# An antibody Fv against a helical site on a putative Se/S carrier protein

An aspartate projects from a helix of the target, a putative Se/S carrier protein-like domain-containing protein from Bacillota. It offers hydrogen bonds beside a nonpolar patch of alanine, leucine and methionine, with an arginine on either flank.

Target sequence: MSSILAVFRSRAQTLDYVMRLKSNGINAAAVSTPREANVGCGLSAKIGTYDLARARNVLAYCNRSAFVGFFRVENNCGRTYVYPV

Starting Fv: VH: QVQLVESGGGVVQPGRSLRLSCAASGFTFSDYFMHWVRQAPGKGLEWVAVIFLSPSNRYSVDSVKGRFTISRDNSKNTLFLQMNSLRAEDTAVYYCAKDDFYGGSSSSLDVWGQGTTVTVSS VL: QSVLTQPPSVSAAPGQKVTISCSGSSSLTGIDGFSWYQQLPGTAPKLLIYDNSKRASGIPDRFSGSKSGTSTTLGITGLQTGDEADYYCGTLNLSTLAFVFGGGTKLTVL

Here is the predicted structure of the unmutated complex.
């Protein structure tokens, strides 16, 4: 099971991005940032892996001054793995 | 000191329009989400709309969708609510409110204006 | 019908303790932290509690908040006649990004 997180150092920028994604027809949600990511503000935009390219394009229309990056999150055998993409 | 001041309320007939304004001071207006919240006479609080960081990024409750438009002018530190096709059930005190995330904390409405009254009656 | 359910009223004598409950419905699929608001008669609401249990600036420690699952509770100790007000819980729905309020609770201090 895997998903993409867009991570910001700002909750406001995270929520602004989630709303912009949803407005562009992307199934996105605000979720708690896994501690394994060890960055950000504790809240991240969760996106399906198929939507990453569209999500990158949407980011260009958002305030991204606190943007950290996109990360792949994988849950395997009860463990969470997070790595940049 | 953070302050929000609403204006533009009044008495209007059904089907008419009003534009509410909220003047903000004491904080970096463009860094925060802003909300409109209303309260009908004798009733509880009802959230109406939010505008996010960019002016085109906004959302409103279904009962006002297509009739009310929240907007912001970040250069003038002003929030607006354009209310069209007003109905009797829109009669309420309208508050603007600042969203705050207190150093990454959860969303809360930390500062409120005193409200402006809209009465829709024939 | 609010997705946050509060009792319509509560009452207690001066000096006593009261709690006000706020229960989230199953339709709340993502809950940001809870906040509590006081609305004194004829005034605008004021933030009391944010992030479930943290007091807003200037709020005395006799006001407290807690969270259990999808529910939150406001506690008020040492009740004063000036605490007579309407109290609202609120949260951001992380799935819809709409803010929601409970129906409100009228506190009477007898």

Every structure here is computed, and every effect rests on a model's assessment of the predicted interface, not on measurement. Numbering is sequential along each chain. Antibody residues are labelled heavy-chain or light-chain, and unlabelled ones, such as that aspartate, D16, belong to the target. Each mutant is made from and compared with the reference, the best design so far.

## 1. Heavy-chain G104D

Heavy-chain G104, in CDR-H3, only grazes R11. The predicted effect of aspartate here is stronger binding, and the mutant becomes the reference. The new residue lies against R11 and hydrogen-bonds to its backbone. The gain may owe more to replacing a flexible glycine with a side chain than to charge.

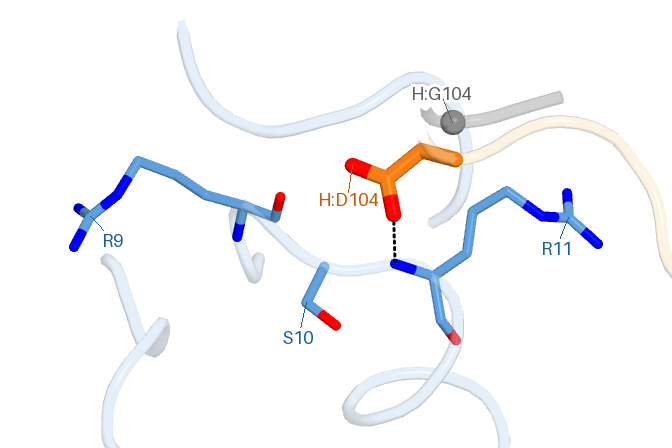
Heavy-chain G104D, with the old residue in gray, the new side chain in orange and target R9, S10 and R11 in blue. Only one of the repeated predictions is pictured each time, with dashes for its possible hydrogen bonds; only those that persist from model to model count as bonds in the text.

## 2. Heavy-chain L53H

Heavy-chain L53, in CDR-H2, rests on A12 and D16, and its backbone hydrogen-bonds to D16. With histidine present, predicted binding appears greatly diminished, so leucine stays. The mutant cannot be placed reliably, which leaves its contacts unknown. A polar ring may suit the small nonpolar surface of A12 poorly.

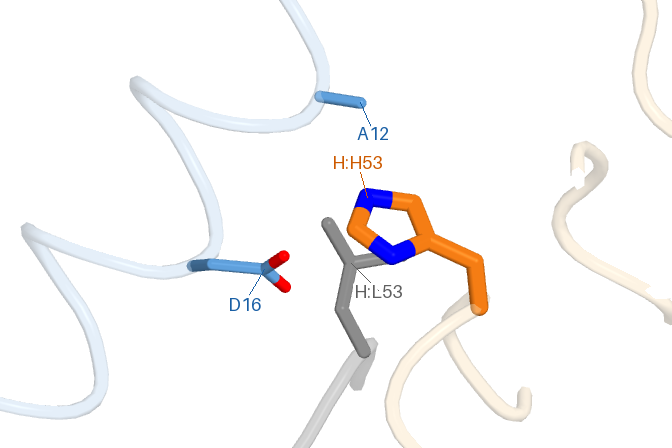
Heavy-chain L53H beside target A12 and D16.

## 3. Heavy-chain N57P

Heavy-chain N57, in CDR-H2, hydrogen-bonds to the D16 side chain and the backbones of D16 and R20, and leans on M19 and R20. The expected effect of proline on affinity is severely detrimental, and the reference stands. No dependable pose emerges. Proline lacks asparagine's amide and restricts the backbone, so it may distort the loop.

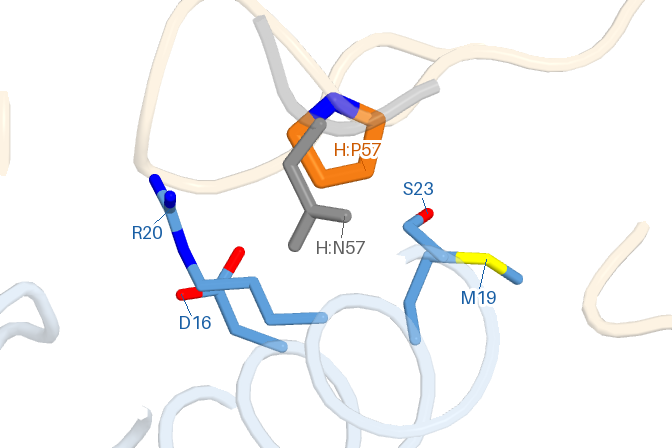
Heavy-chain N57P with target D16, M19, R20 and S23.

## 4. Heavy-chain S105L and S106R

In CDR-H3, the backbone of heavy-chain S105 hydrogen-bonds to R11, which heavy-chain S106 just brushes. The predicted effect of the pair is much weaker binding, and neither is kept.

The leucine meets G42, and the backbone bond to R11 passes to the new arginine. Heavy-chain L53 gains Q13, but light-chain L94 loses A30 and light-chain S95 loses its bond to K22. A shifted fit or repulsion between the arginines could be responsible, though the two substitutions cannot be judged separately.

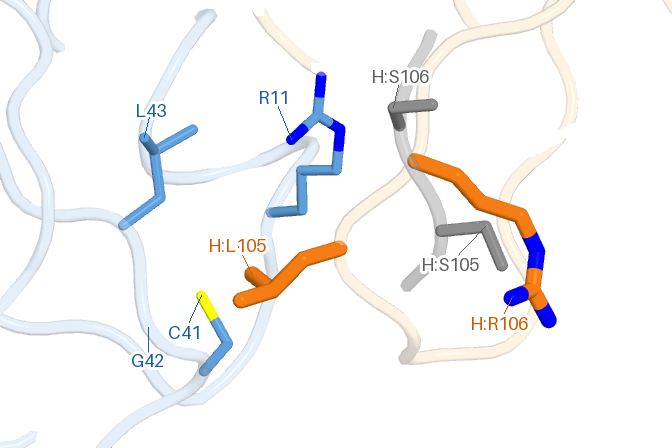
Heavy-chain S105L and S106R with target R11, C41, G42 and L43.

## 5. Heavy-chain L53N

Asparagine replaces heavy-chain L53, which sits against A12 and D16. In its presence, modelled binding appears sharply diminished, and leucine is retained. Again there is no trustworthy pose. Since asparagine is close to leucine in size, this result and the histidine result together suggest a need for nonpolar packing.

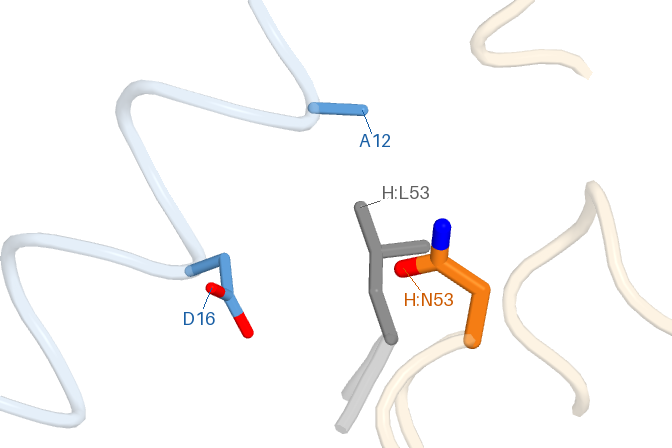
Heavy-chain L53N beside target A12 and D16.

## 6. Heavy-chain S54W and Y59W

In CDR-H2, heavy-chain S54 hydrogen-bonds to R20 and heavy-chain Y59 rests on M19. The predicted effect of two tryptophans on affinity is detrimental, and both are dropped.

Heavy-chain W54 touches R20, Y61 and C62 and bonds to the Y61 backbone, while heavy-chain W59 stays on M19. Heavy-chain F33 gains D16, but heavy-chain L53 leaves A12. The added surface may not repay the loss of that packing and of the serine's hydrogen bond.

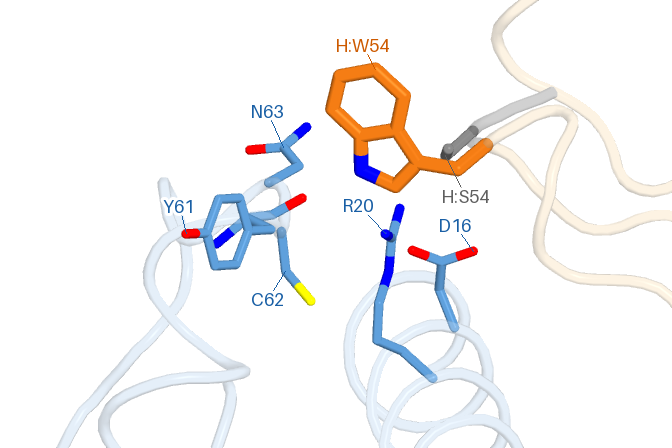
Heavy-chain S54W with target D16, R20, Y61, C62 and N63.

## 7. Heavy-chain F52L

Heavy-chain F52, in CDR-H2, spans L15, D16 and M19. With leucine, binding is predicted to get stronger, and this mutant becomes the reference.

Leucine keeps D16 and M19 and gives up L15. Heavy-chain L53 now reaches Q13 and N63, and the heavy-chain S54 backbone bonds to D16. Meanwhile heavy-chain S56 loses its bond to R20, heavy-chain N57 leaves M19 and light-chain L92 leaves L15. The smaller side chain plausibly lets the loop settle better around D16.

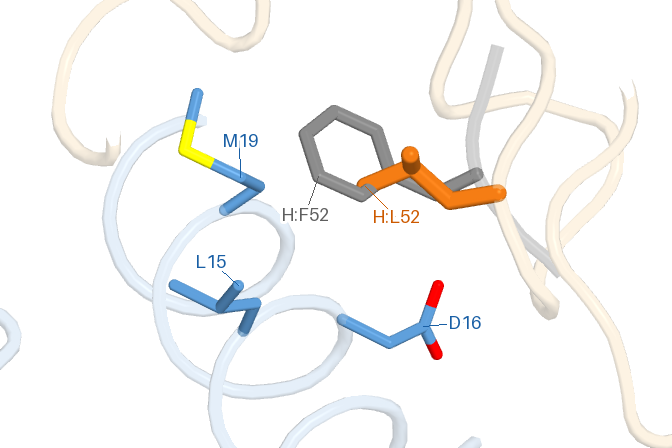
Heavy-chain F52L against target L15, D16 and M19.

## 8. Heavy-chain N57L and light-chain L97A

Heavy-chain N57 now hydrogen-bonds to the side chain and backbone of D16, and light-chain L97, in CDR-L3, touches M19. With both substitutions present, computed binding appears enhanced, and both enter the reference.

Heavy-chain L57 trades those bonds for packing across D16, M19 and R20. Light-chain A97 still reaches M19, while light-chain L94 loses contact with L15. Leucine may suit the methionine and the aliphatic stem of R20, or alanine may relieve crowding; neither can be credited alone.

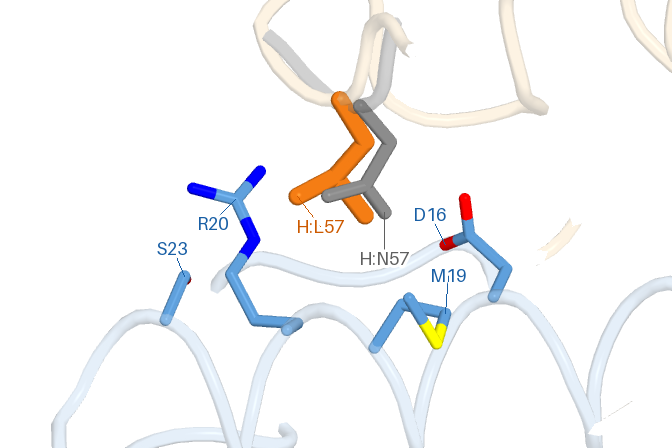
Heavy-chain N57L with target D16, M19, R20 and S23.

## 9. Heavy-chain D31L and light-chain S95W

Heavy-chain D31, in CDR-H1, skims A12 and N63, while light-chain S95, in CDR-L3, bonds to K22 through its backbone. No effect on affinity is expected from the pair, and the reference is unchanged. The leucine makes only glancing contacts with A12, Q13, N63 and S65. The tryptophan keeps the K22 bond and adds packing on A29, to no evident benefit.

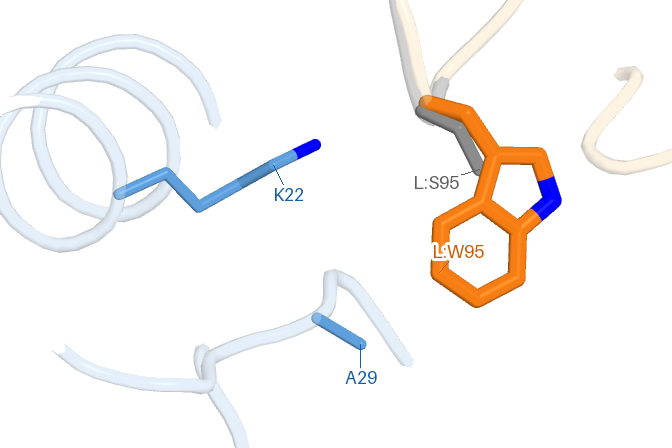
Light-chain S95W near target K22 and A29.

## 10. Heavy-chain D104S

In the current reference, heavy-chain D104 lies against C41, in a target loop. The predicted effect of serine is that binding gets neither stronger nor weaker, so aspartate stays. Serine makes the same contact, which suggests that negative charge is dispensable here.

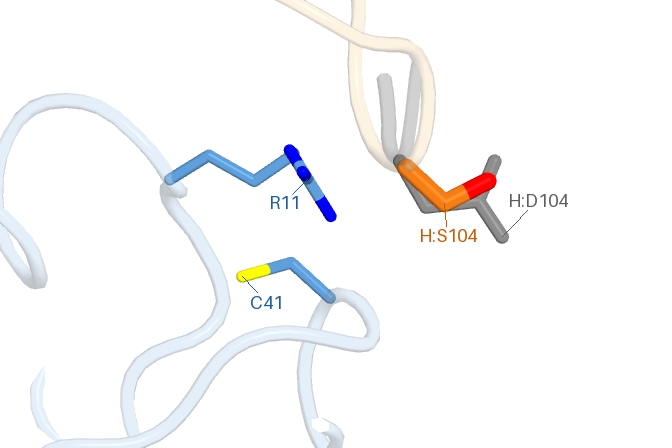
Heavy-chain D104S near target R11 and C41.

## 11. Heavy-chain D31E

Heavy-chain D31 sits just within reach of A12 and N63. In the presence of glutamate, predicted binding appears unaffected, and the substitution is not kept. The longer side chain only grazes A12, as befits a position on the rim.

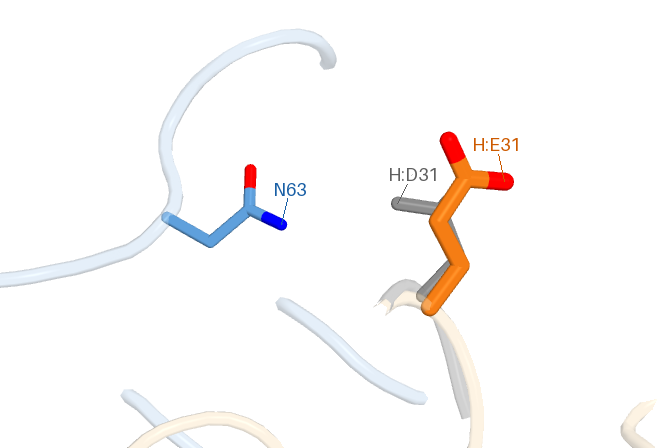
Heavy-chain D31E near target N63.

## 12. Heavy-chain L52F

Heavy-chain L52, which contacts D16 and M19, reverts to phenylalanine. The computed effect on affinity is detrimental, and leucine remains. The ring regains L15 and keeps the other two partners, so the contacts do not explain the loss. The preference for leucine nevertheless holds in a second background.

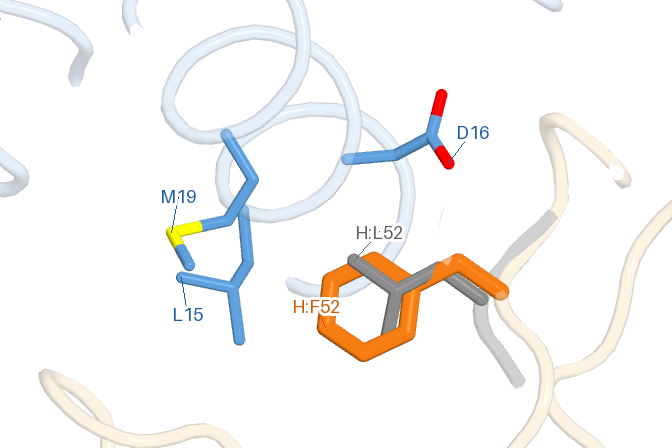
Heavy-chain L52F against target L15, D16 and M19.

## 13. Heavy-chain G103D and D104E

Heavy-chain G103 lightly touches R11 and C41, and heavy-chain D104 rests on C41. The pair is predicted to make binding neither stronger nor weaker, and the reference stands. Glutamate keeps the C41 contact, while the new aspartate merely brushes R11. The extra charge forms no salt bridge, which may be why nothing is gained.

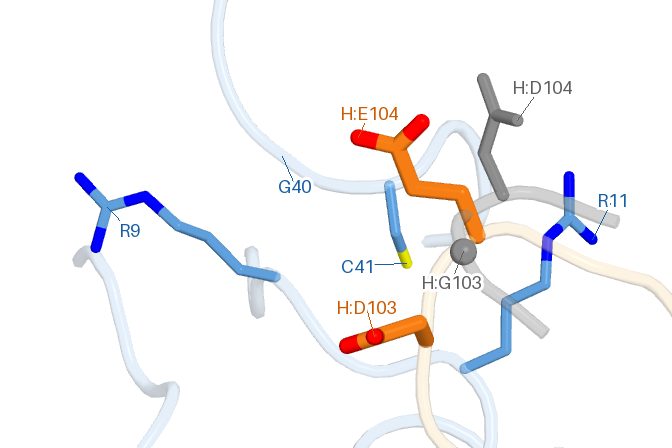
Heavy-chain G103D and D104E with target R9, R11, G40 and C41.

## 14. Light-chain S95G

Light-chain S95 holds K22 by a backbone hydrogen bond. With glycine in its place, modelled binding appears unaffected, and serine is retained. The bond survives, as it needs no side chain.

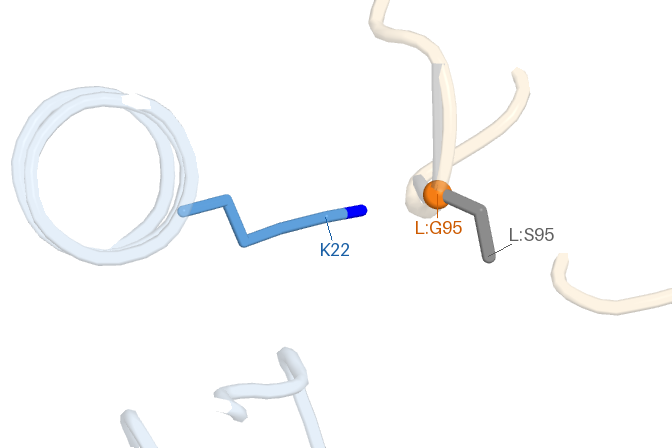
Light-chain S95G beside target K22.

## 15. Light-chain S95V

Branched, nonpolar valine replaces light-chain S95, the partner of K22. No effect on affinity is expected, and serine again stays. The backbone bond persists, as it does with glycine and tryptophan, which probably accounts for the tolerance of this position.

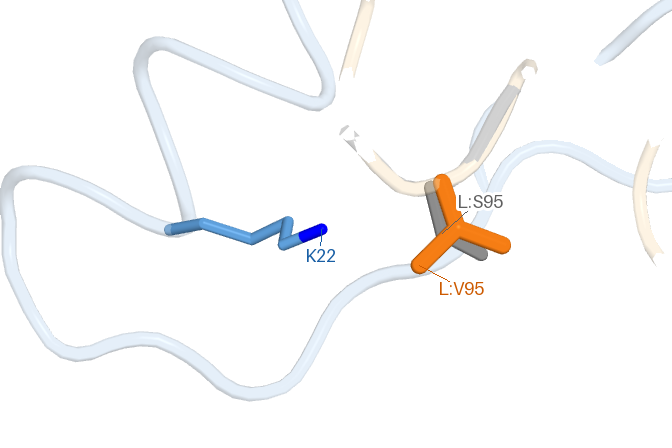
Light-chain S95V beside target K22.

## 16. Heavy-chain L57Q and S105I

Heavy-chain L57 covers D16, M19 and R20, and the heavy-chain S105 backbone bonds to R11. The expected effect of the pair is no change in binding strength, and neither is carried forward.

Glutamine keeps R20 and hydrogen-bonds to S23, while isoleucine scarcely meets R11. Heavy-chain G103 gains a backbone-to-backbone bond with R11, and heavy-chain D104 gains a salt bridge to R11 and a bond to the G42 backbone. These polar contacts may offset those lost.

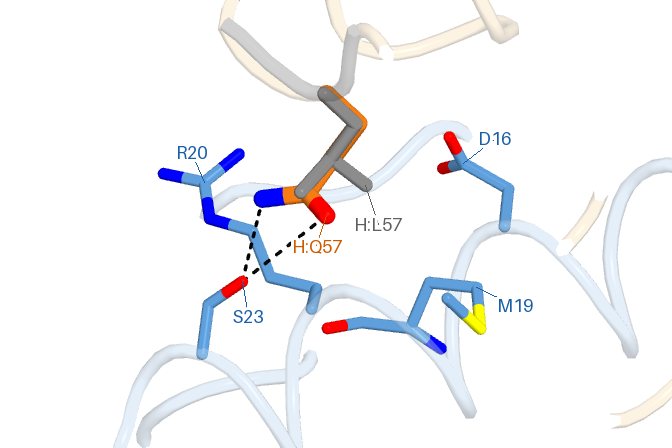
Heavy-chain L57Q with target D16, M19, R20 and S23.

## What the target asks of a binder

The best design is mutant 8, carrying heavy-chain F52L, N57L and G104D with light-chain L97A. It is predicted to bind far better than the start, and its interface is modelled with confidence.

Final Fv: VH: QVQLVESGGGVVQPGRSLRLSCAASGFTFSDYFMHWVRQAPGKGLEWVAVILLSPSLRYSVDSVKGRFTISRDNSKNTLFLQMNSLRAEDTAVYYCAKDDFYGDSSSSLDVWGQGTTVTVSS VL: QSVLTQPPSVSAAPGQKVTISCSGSSSLTGIDGFSWYQQLPGTAPKLLIYDNSKRASGIPDRFSGSKSGTSTTLGITGLQTGDEADYYCGTLNLSTAAFVFGGGTKLTVL

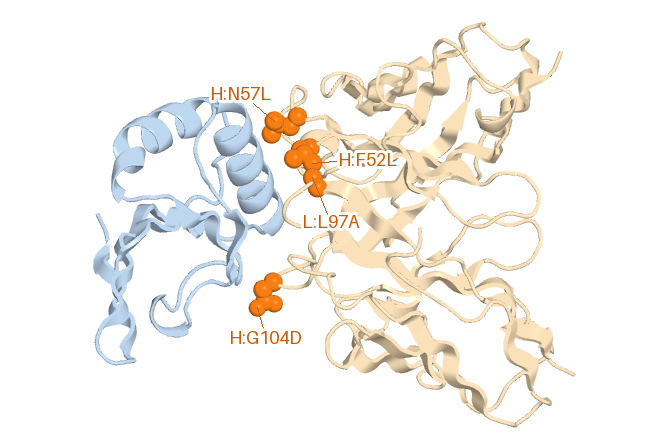
The final complex, with the target in pale blue, the binder in pale orange and side chains that differ from the start as orange spheres.

The predictions favor a compact, largely aliphatic CDR-H2 against the helix from A12 to R20. Leucine is preferred to phenylalanine at heavy-chain 52, and strongly preferred to histidine or asparagine at heavy-chain 53. Heavy-chain S54 supplies hydrogen bonds to D16 and R20. Leucine at heavy-chain 57 is favored together with light-chain A97, although glutamine does as well when paired with heavy-chain I105.

Around this core, heavy-chain F33, Y59 and F101 provide aromatic packing, light-chain L94 meets L43, and light-chain D32 forms a salt bridge with R11; none is tested alone. Heavy-chain 104 fares better with a side chain, which need not be acidic. Heavy-chain 31 and light-chain 95 accept varied residues without predicted gain.

The predictions argue against polar replacements at heavy-chain 53, proline at heavy-chain 57, paired tryptophans at heavy-chain 54 and 59, and leucine with arginine at heavy-chain 105 and 106. At this site they favor a good fit around D16 over added bulk.